# A nanobody against the SH2 domain of SRC-1

We started with a nanobody that sat with its long third binding loop along a strand of the target, while its neighbouring residues met an adjacent target loop. That target was the SH2 domain of the tyrosine kinase SRC-1 from Caenorhabditis elegans. All structures and binding effects here were computed, and none was measured.

Target sequence: WYAGKIPRNRAERLVLSSHLPKGTFLIREREADTREFALTIRDTDDQRNGGTVKHYKIKRLDHDQGYFITTRRTFRSLQELVRYYSDVPDGLCCQLTFPA

Starting nanobody: EVQLVESGGGVVQPGGSLRLSCAASGFTFSRHDMSWVRQAPGKGPEWVSSISGYDGTKLYADSVKGRFTISRDNSKNTLYLQMNSLRPEDTALYYCARDLIMREDGPINVSSQGTLVTVSS

Predicted starting complex, target first:
Amino acid sequence: WYAGKIPRNRAERLVLSSHLPKGTFLIREREADTREFALTIRDTDDQRNGGTVKHYKIKRLDHDQGYFITTRRTFRSLQELVRYYSDVPDGLCCQLTFPA
Amino acid sequence: EVQLVESGGGVVQPGGSLRLSCAASGFTFSRHDMSWVRQAPGKGPEWVSSISGYDGTKLYADSVKGRFTISRDNSKNTLYLQMNSLRPEDTALYYCARDLIMREDGPINVSSQGTLVTVSS
């Protein structure tokens, strides 16, 4: 699921590949800030912009002590973040289901 | 109906202090994370600080660490931001938000008018 440093539009194409399910996801390095990450998720329920993809900012805790998308739940690693949101959406558009 | 009403903004000199308040209603305040977000003129929204509803953990943006203190009083359903050593770059419209989720390009989930803080010499 880790795509490294790729443009947002390439991340969208990867998660929107044919035959992939809702909740197909990847994590990428943000282009504007090399120390932050983004979570890109395929979401088929949002028809508002014609897009079916959501992009969440993954913030880092000080001294590389972890990561978070919401302040109520922090993770020591990206692997723990992925595991958690694979079991419960907890404010995301859906659960993470399939690595792109 | 969820309602958040900010107050306490004003005009202060650099080095001054202000305390912002956010009165909450329409939900169980103690069970939710609360955040401060600010928007300077002509700029996008910037996360400032958050306090967890689970364990009271406080997080701050690097630009405000050591100067700002977030707190909450669950008996009064009120969120606070104590701002010390204010700088001109802290000038912004300040909002509180419930259960803020950080999106890369999506709108922030703010439904209030905010309170204006102006720091000028």
């Amino acid at each position: 699921w880790y795509a490294g440093k790729i443009p947002r539009n390439r991340a969208e194409r990867l998660v929107l590949s044919s035959h992939l399910p809702k909740g197909t996801f990847l994590i990428r390095e943000r282009e504007a800030d090399t120390r932050e990450f983004a979570l890109t998720i395929r979401d088929t329920d949002d028809q508002r912009n014609g897009g079916t993809v959501k992009h969440y900012k993954i913030k880092r805790l000080d001294h590389d002590q972890g990561y978070f998308i919401t302040t109520r739940r922090t993770f020591r690693s990206l692997q723990e973040l992925v595991r958690y949101y694979s079991d419960v959406p907890d404010g995301l558009c859906c659960q993470l289901t399939f690595p792109a | 109906e969820v309602q958040l009403v900010e107050s306490g903004g004003g005009v202060v000199q650099p080095g001054g202090s202000l305390r912002l308040s956010c009165a909450a209603s329409g939900f169980t305040f103690s069970r939710h994370d609360m955040s401060w977000v600010r928007q300077a003129p002509g700029k996008g929204p910037e996360w400032v600080s958050s306090i967890s509803g689970y364990d009271g953990t406080k997080l701050y943006a690097d630009s405000v660490k050591g100067r700002f203190t977030i707190s909450r009083d669950n008996s009064k359903n009120t969120l606070y931001l104590q701002m010390n050593s204010l700088r001109p770059e802290d000038t912004a419209l300040y909002y509180c938000a419930r259960d803020l989720i950080m999106r890369e390009d999506g709108p922030i989930n703010v439904s209030s008018q905010g309170t204006l803080v102006t720091v000028s010499s």

Residues are numbered sequentially along each chain, not by an antibody convention. Binder M102 and E104 paired their backbones with target K57 and H55, and E104 formed salt bridges with target R8, R28 and R30. Nearby, binder D33, S50 and D99 met the target loop carrying T71 and R72.

1. We began with D33->H. Binder D33 hydrogen-bonded to target T71 and to the backbone of R72, against which it also rested. All told, the mutant was predicted to bind more weakly than the starting design. It had no reliable pose, so we can only suspect that a bulkier ring without negative charge was a poor neighbour for arginine.

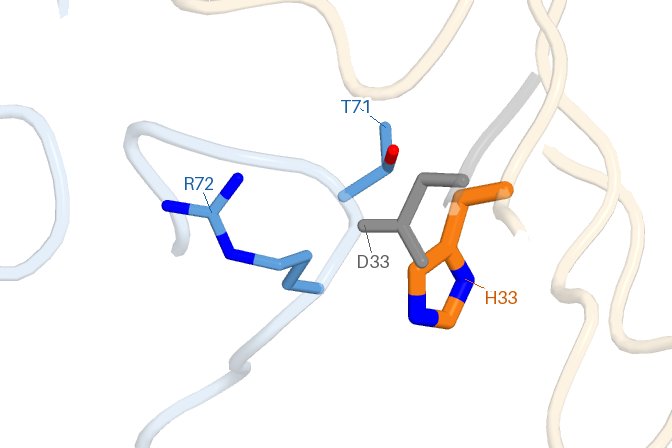
D33->H beside target T71 and R72, with the old side chain gray, the new one orange and target residues blue. Dashes in these pictures mark polar contacts in a single prediction; the text counts only contacts that most of the models share.

2. Next came S50->I, at a binder serine lying against target T71. Edited this way, the binder was expected to hold the target less strongly. Its placement was uncertain, though isoleucine may have needed more room than the site offered.

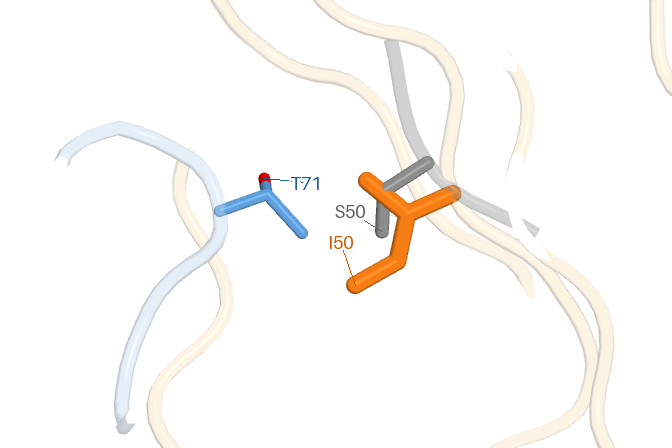
S50->I beside target T71.

3. I101->L moved a branch in the side chain that touched target Y56 and G91. With leucine in place, the binder was predicted to underperform the running best. No dependable pose emerged, but since both residues are similar in size and hydrophobicity, shape probably mattered.

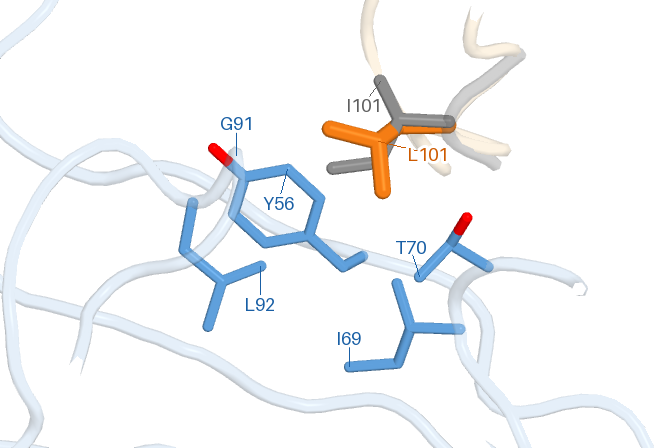
I101->L among target Y56, I69, T70, G91 and L92.

4. L100->N put a polar amide where leucine had only grazed target T70. The result was a predicted loss of affinity. The mutant could not be placed with confidence, and so faint an original contact does not explain the loss.

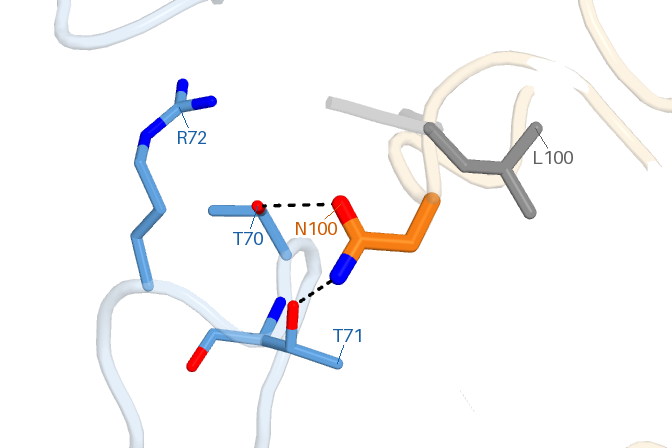
L100->N near target T70, T71 and R72.

5. M102->F changed a residue that paired backbones with target K57 and leaned on K59 and F68. With phenylalanine engineered in, the target was predicted to find it a tighter partner, and this became the running best. F102 kept those contacts, added a backbone hydrogen bond with target I69, and also pressed against K57, I69 and T71. The rigid ring probably filled the space between strand and loop better than flexible methionine.

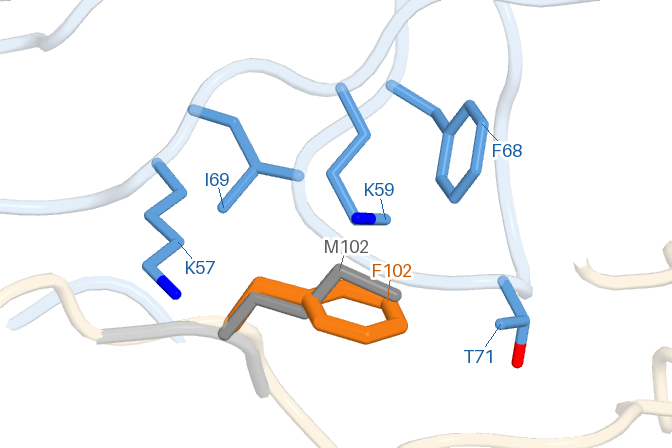
M102->F among target K57, K59, F68, I69 and T71.

6. On that background, L100->Q replaced a leucine that now brushed target T70 and T71. In silico, affinity declined sharply relative to the running best. There was no trustworthy pose to explain it, but with both amides faring poorly, leucine may have helped shape the binder's own loop.

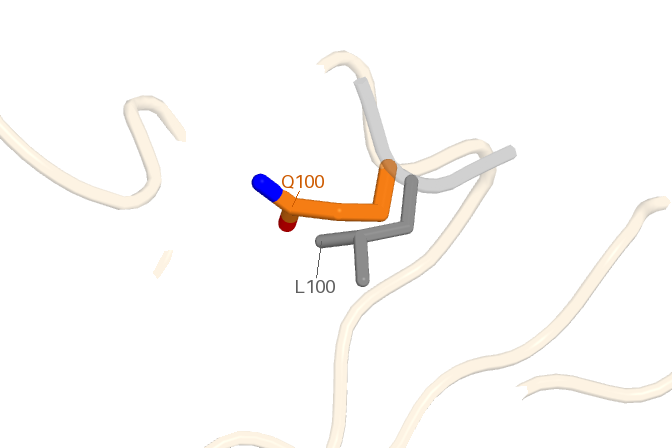
L100->Q, with no target residue close enough to be drawn.

7. D33->I replaced an aspartate that by now formed a salt bridge with target R72, besides resting against it and bonding to its backbone. Altogether, this mutant was modelled as a weaker binder. Its pose was unresolved, but a hydrocarbon side chain can supply neither polar interaction, which was the likely cost.

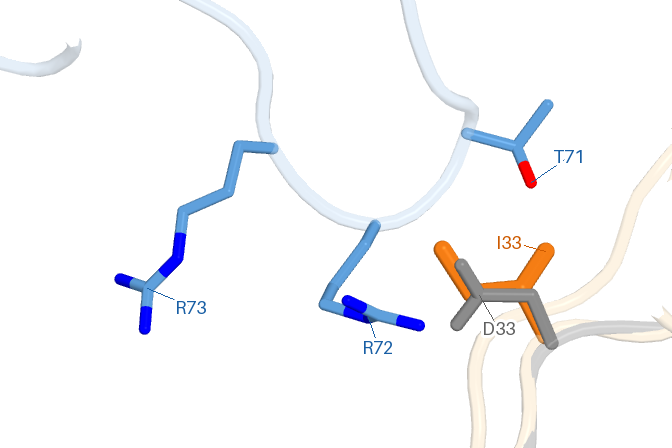
D33->I laid onto the earlier design's pose, beside target T71, R72 and R73.

8. R103->Y changed the residue lying against target Y56. So edited, the binder was expected to hold the target more strongly, and we carried the substitution forward. Y103 still touched target Y56. Elsewhere, binder S52 gained a hydrogen bond to the target's R72 backbone and binder L59 reached target T74, while binder K65 left target D62. Perhaps an aromatic neighbour suited Y56 better and let the whole interface settle.

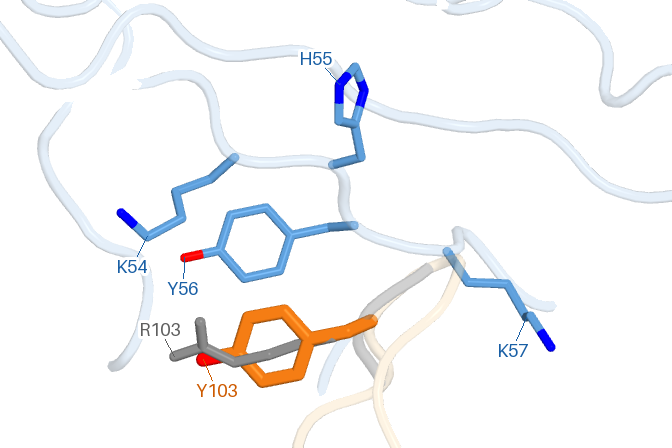
R103->Y beside target K54, H55, Y56 and K57.

9. D33->A trimmed away the carboxylate that held target R72 by charge and hydrogen bonding. With alanine in place, the binder fell short of the running best in predicted affinity. A33 touched target T71 and R72, binder D99 formed a salt bridge with R72, and binder L100 paired backbones with T71. Apparently this did not make up for the bonds that binder D33 and S52 had made to R72.

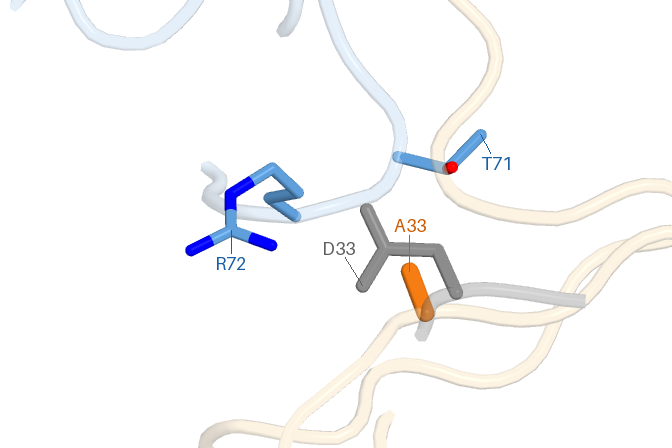
D33->A beside target T71 and R72.

10. G106->K added a long, positive side chain at a binder position with no lasting target contact. The result was a large predicted gain in affinity, and a new running best. K106 made no lasting contact either. Binder E104 now nestled against target A38 and K57, while binder D105 gained contact with target H55 and lost its salt bridge to R8. The effect therefore looked indirect, possibly because replacing flexible glycine steadied the loop.

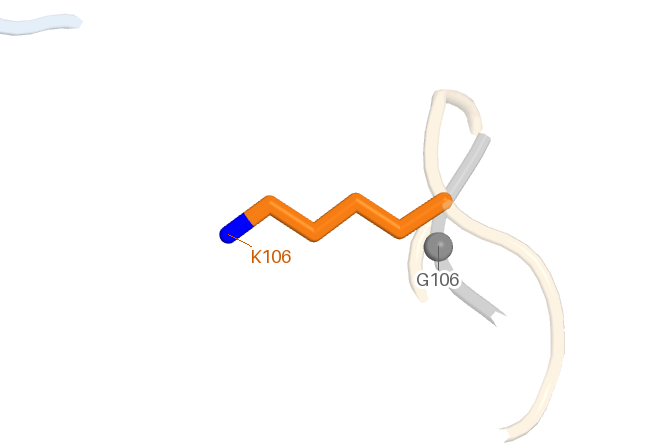
G106->K, with no target residue close enough to be drawn.

11. F102->T changed the residue that paired backbones with target K57 and I69 and lay against K59, F68 and T71. With threonine engineered in, the target was predicted to find it a much looser partner. T102 stayed bonded to target K57 and hydrogen-bonded to K59, but lost the I69 bond and the contacts with F68 and T71. A small polar group probably left this surface underfilled.

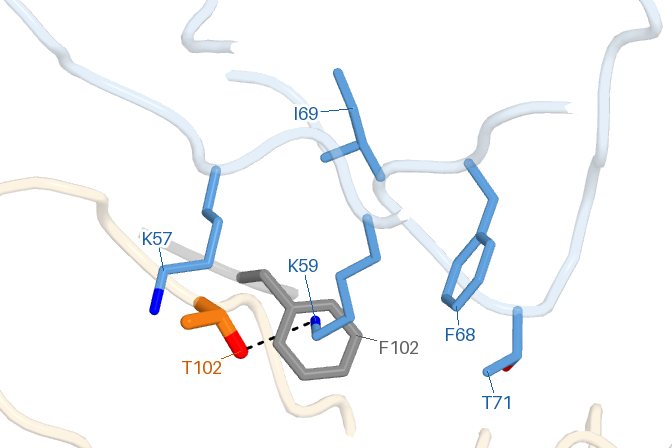
F102->T among target K57, K59, F68, I69 and T71.

12. D33->W put an indole in place of the aspartate paired with target R72. Computed affinity fell far below that of the running best. W33 touched target T71 and R72 and bonded to the T71 backbone, but the salt bridge vanished and binder S52 lost its hold on R72. Extra surface seemed a poor exchange for those interactions.

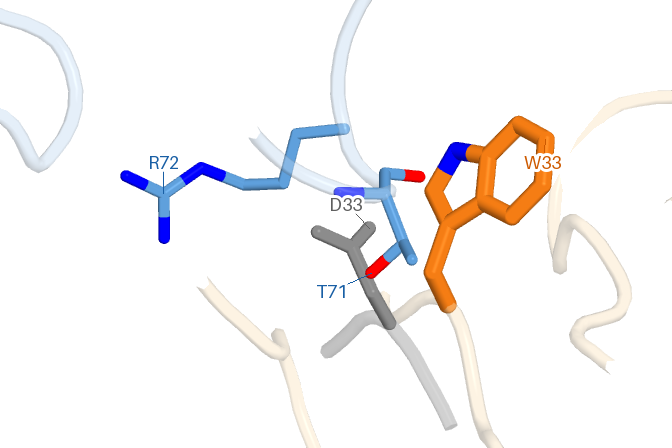
D33->W beside target T71 and R72.

13. D33->Y placed a phenol where the same aspartate met target R72. All told, the mutant was predicted to bind far more weakly. Y33 touched target T71 and R72 and even kept the bond to the R72 backbone, yet the salt bridge and binder S52's contacts with R72 disappeared. That hydrogen bond alone was apparently not enough.

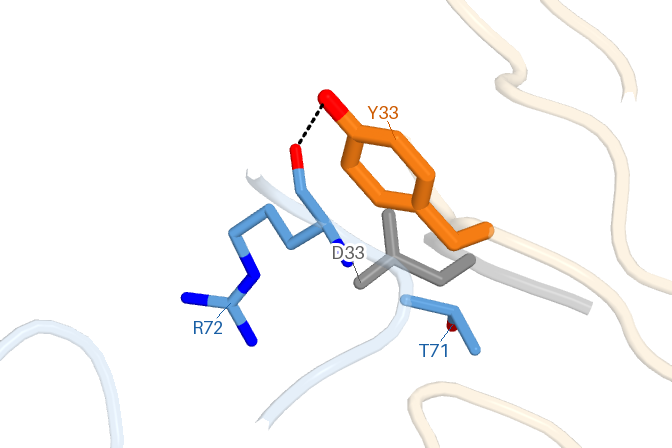
D33->Y beside target T71 and R72.

14. S50->V returned to the serine resting on target T71. With this substitution, the binder was expected to hold the target much less strongly. V50 still touched T71, but binder S52 and Y54 both lost contact with target R72. Together with the isoleucine result, this suggested that a branched, hydrophobic residue here disturbed the fit against the target loop.

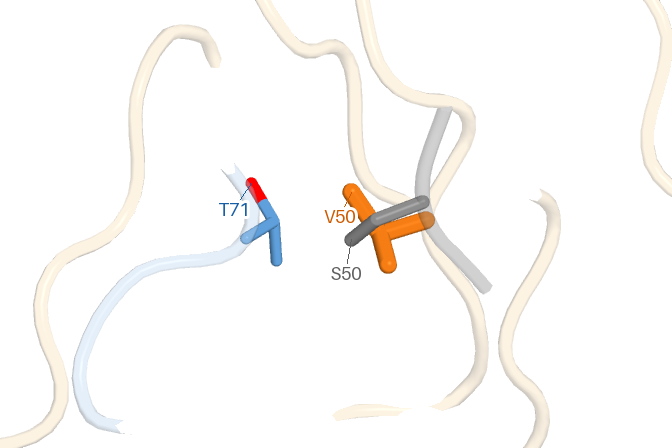
S50->V beside target T71.

15. S35->Q lengthened a binder side chain that scarcely reached target T71. With glutamine in place, the binder was predicted to trail the running best by a wide margin. Q35 gained a hydrogen bond to T71, but binder W47 lost contact with target L61, and binder E104 no longer lay snugly against target R30 and A38. The longer side chain may have nudged the binder out of position, despite salt bridges regained elsewhere.

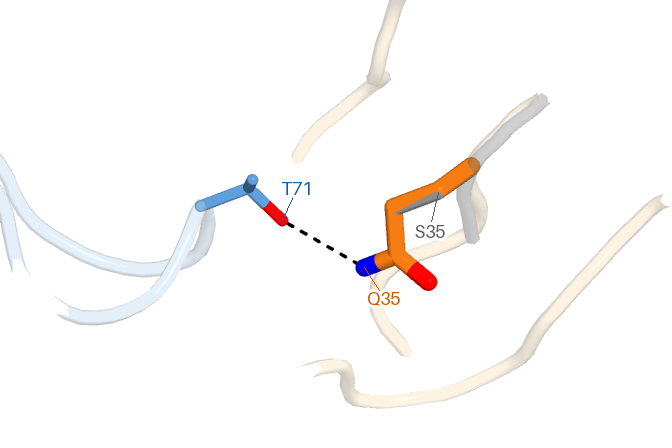
S35->Q beside target T71.

16. F102->L put an aliphatic side chain in place of the ring touching target K59, F68 and T71. The result was a predicted loss of affinity. L102 kept the backbone bonds with target K57 and I69 and the contacts with K59 and F68, but missed T71. Retaining more of the fit may explain why leucine cost less than threonine.

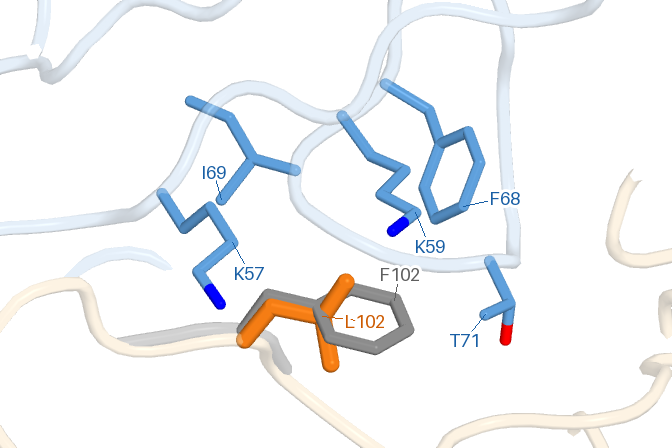
F102->L among target K57, K59, F68, I69 and T71.

17. D33->E lengthened the acid paired with target R72 by one carbon. With glutamate engineered in, the target was predicted to find it a far looser partner. E33 hydrogen-bonded to target T71 and to the backbones of T71 and R72, but made no salt bridge, and binder S52 again let go of R72. The charge apparently had to sit at aspartate's reach.

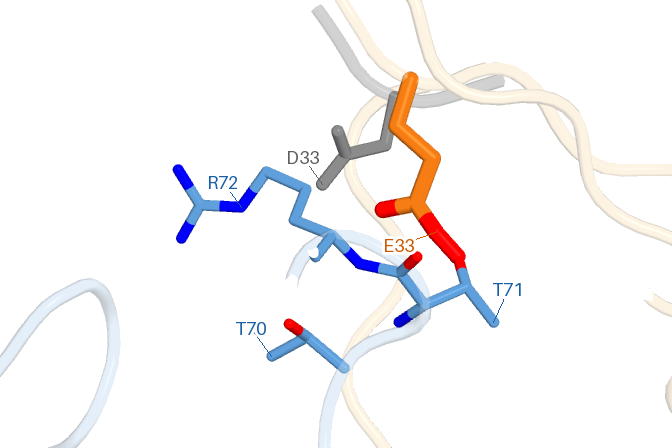
D33->E beside target T70, T71 and R72.

The best design overall carried M102->F + R103->Y + G106->K. It was predicted to bind far better than the starting nanobody, with a confidently modelled interface.

Final nanobody: EVQLVESGGGVVQPGGSLRLSCAASGFTFSRHDMSWVRQAPGKGPEWVSSISGYDGTKLYADSVKGRFTISRDNSKNTLYLQMNSLRPEDTALYYCARDLIFYEDKPINVSSQGTLVTVSS

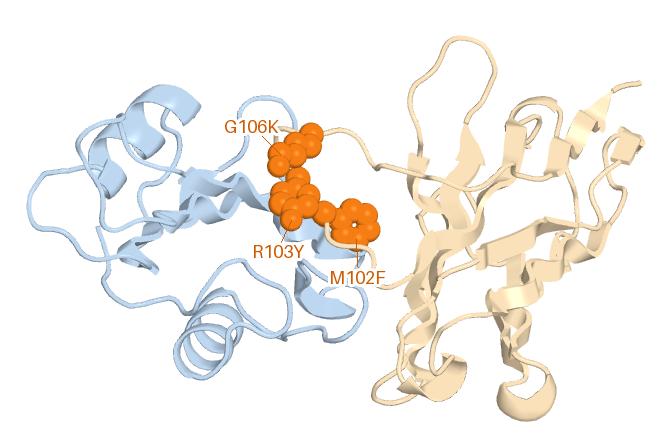
The whole final complex, with the target pale blue, the binder pale orange and the side chains that differ from the start as orange spheres.

So what did this target want from a binder? The predictions favored a loop that paired its backbone with target H55, K57 and I69. Along that binder loop, they preferred isoleucine at 101 and tyrosine at 103, both against target Y56, and phenylalanine at 102, spanning target K59, F68 and T71. Binder E104 supplied an acid for target R8, R28 and R30, although it was never varied. Leucine at 100 and lysine at 106 were favored despite little or no direct contact.

At the target's T71 and R72 loop, the predictions favored aspartate at binder position 33 over every replacement tried, with small serines at 35 and 50 and support from binder S52 and Y54. They argued against enlarging the serines at 35 and 50, shrinking residue 102, putting an amide at 100, or trading the D33 salt bridge for extra contacts nearby.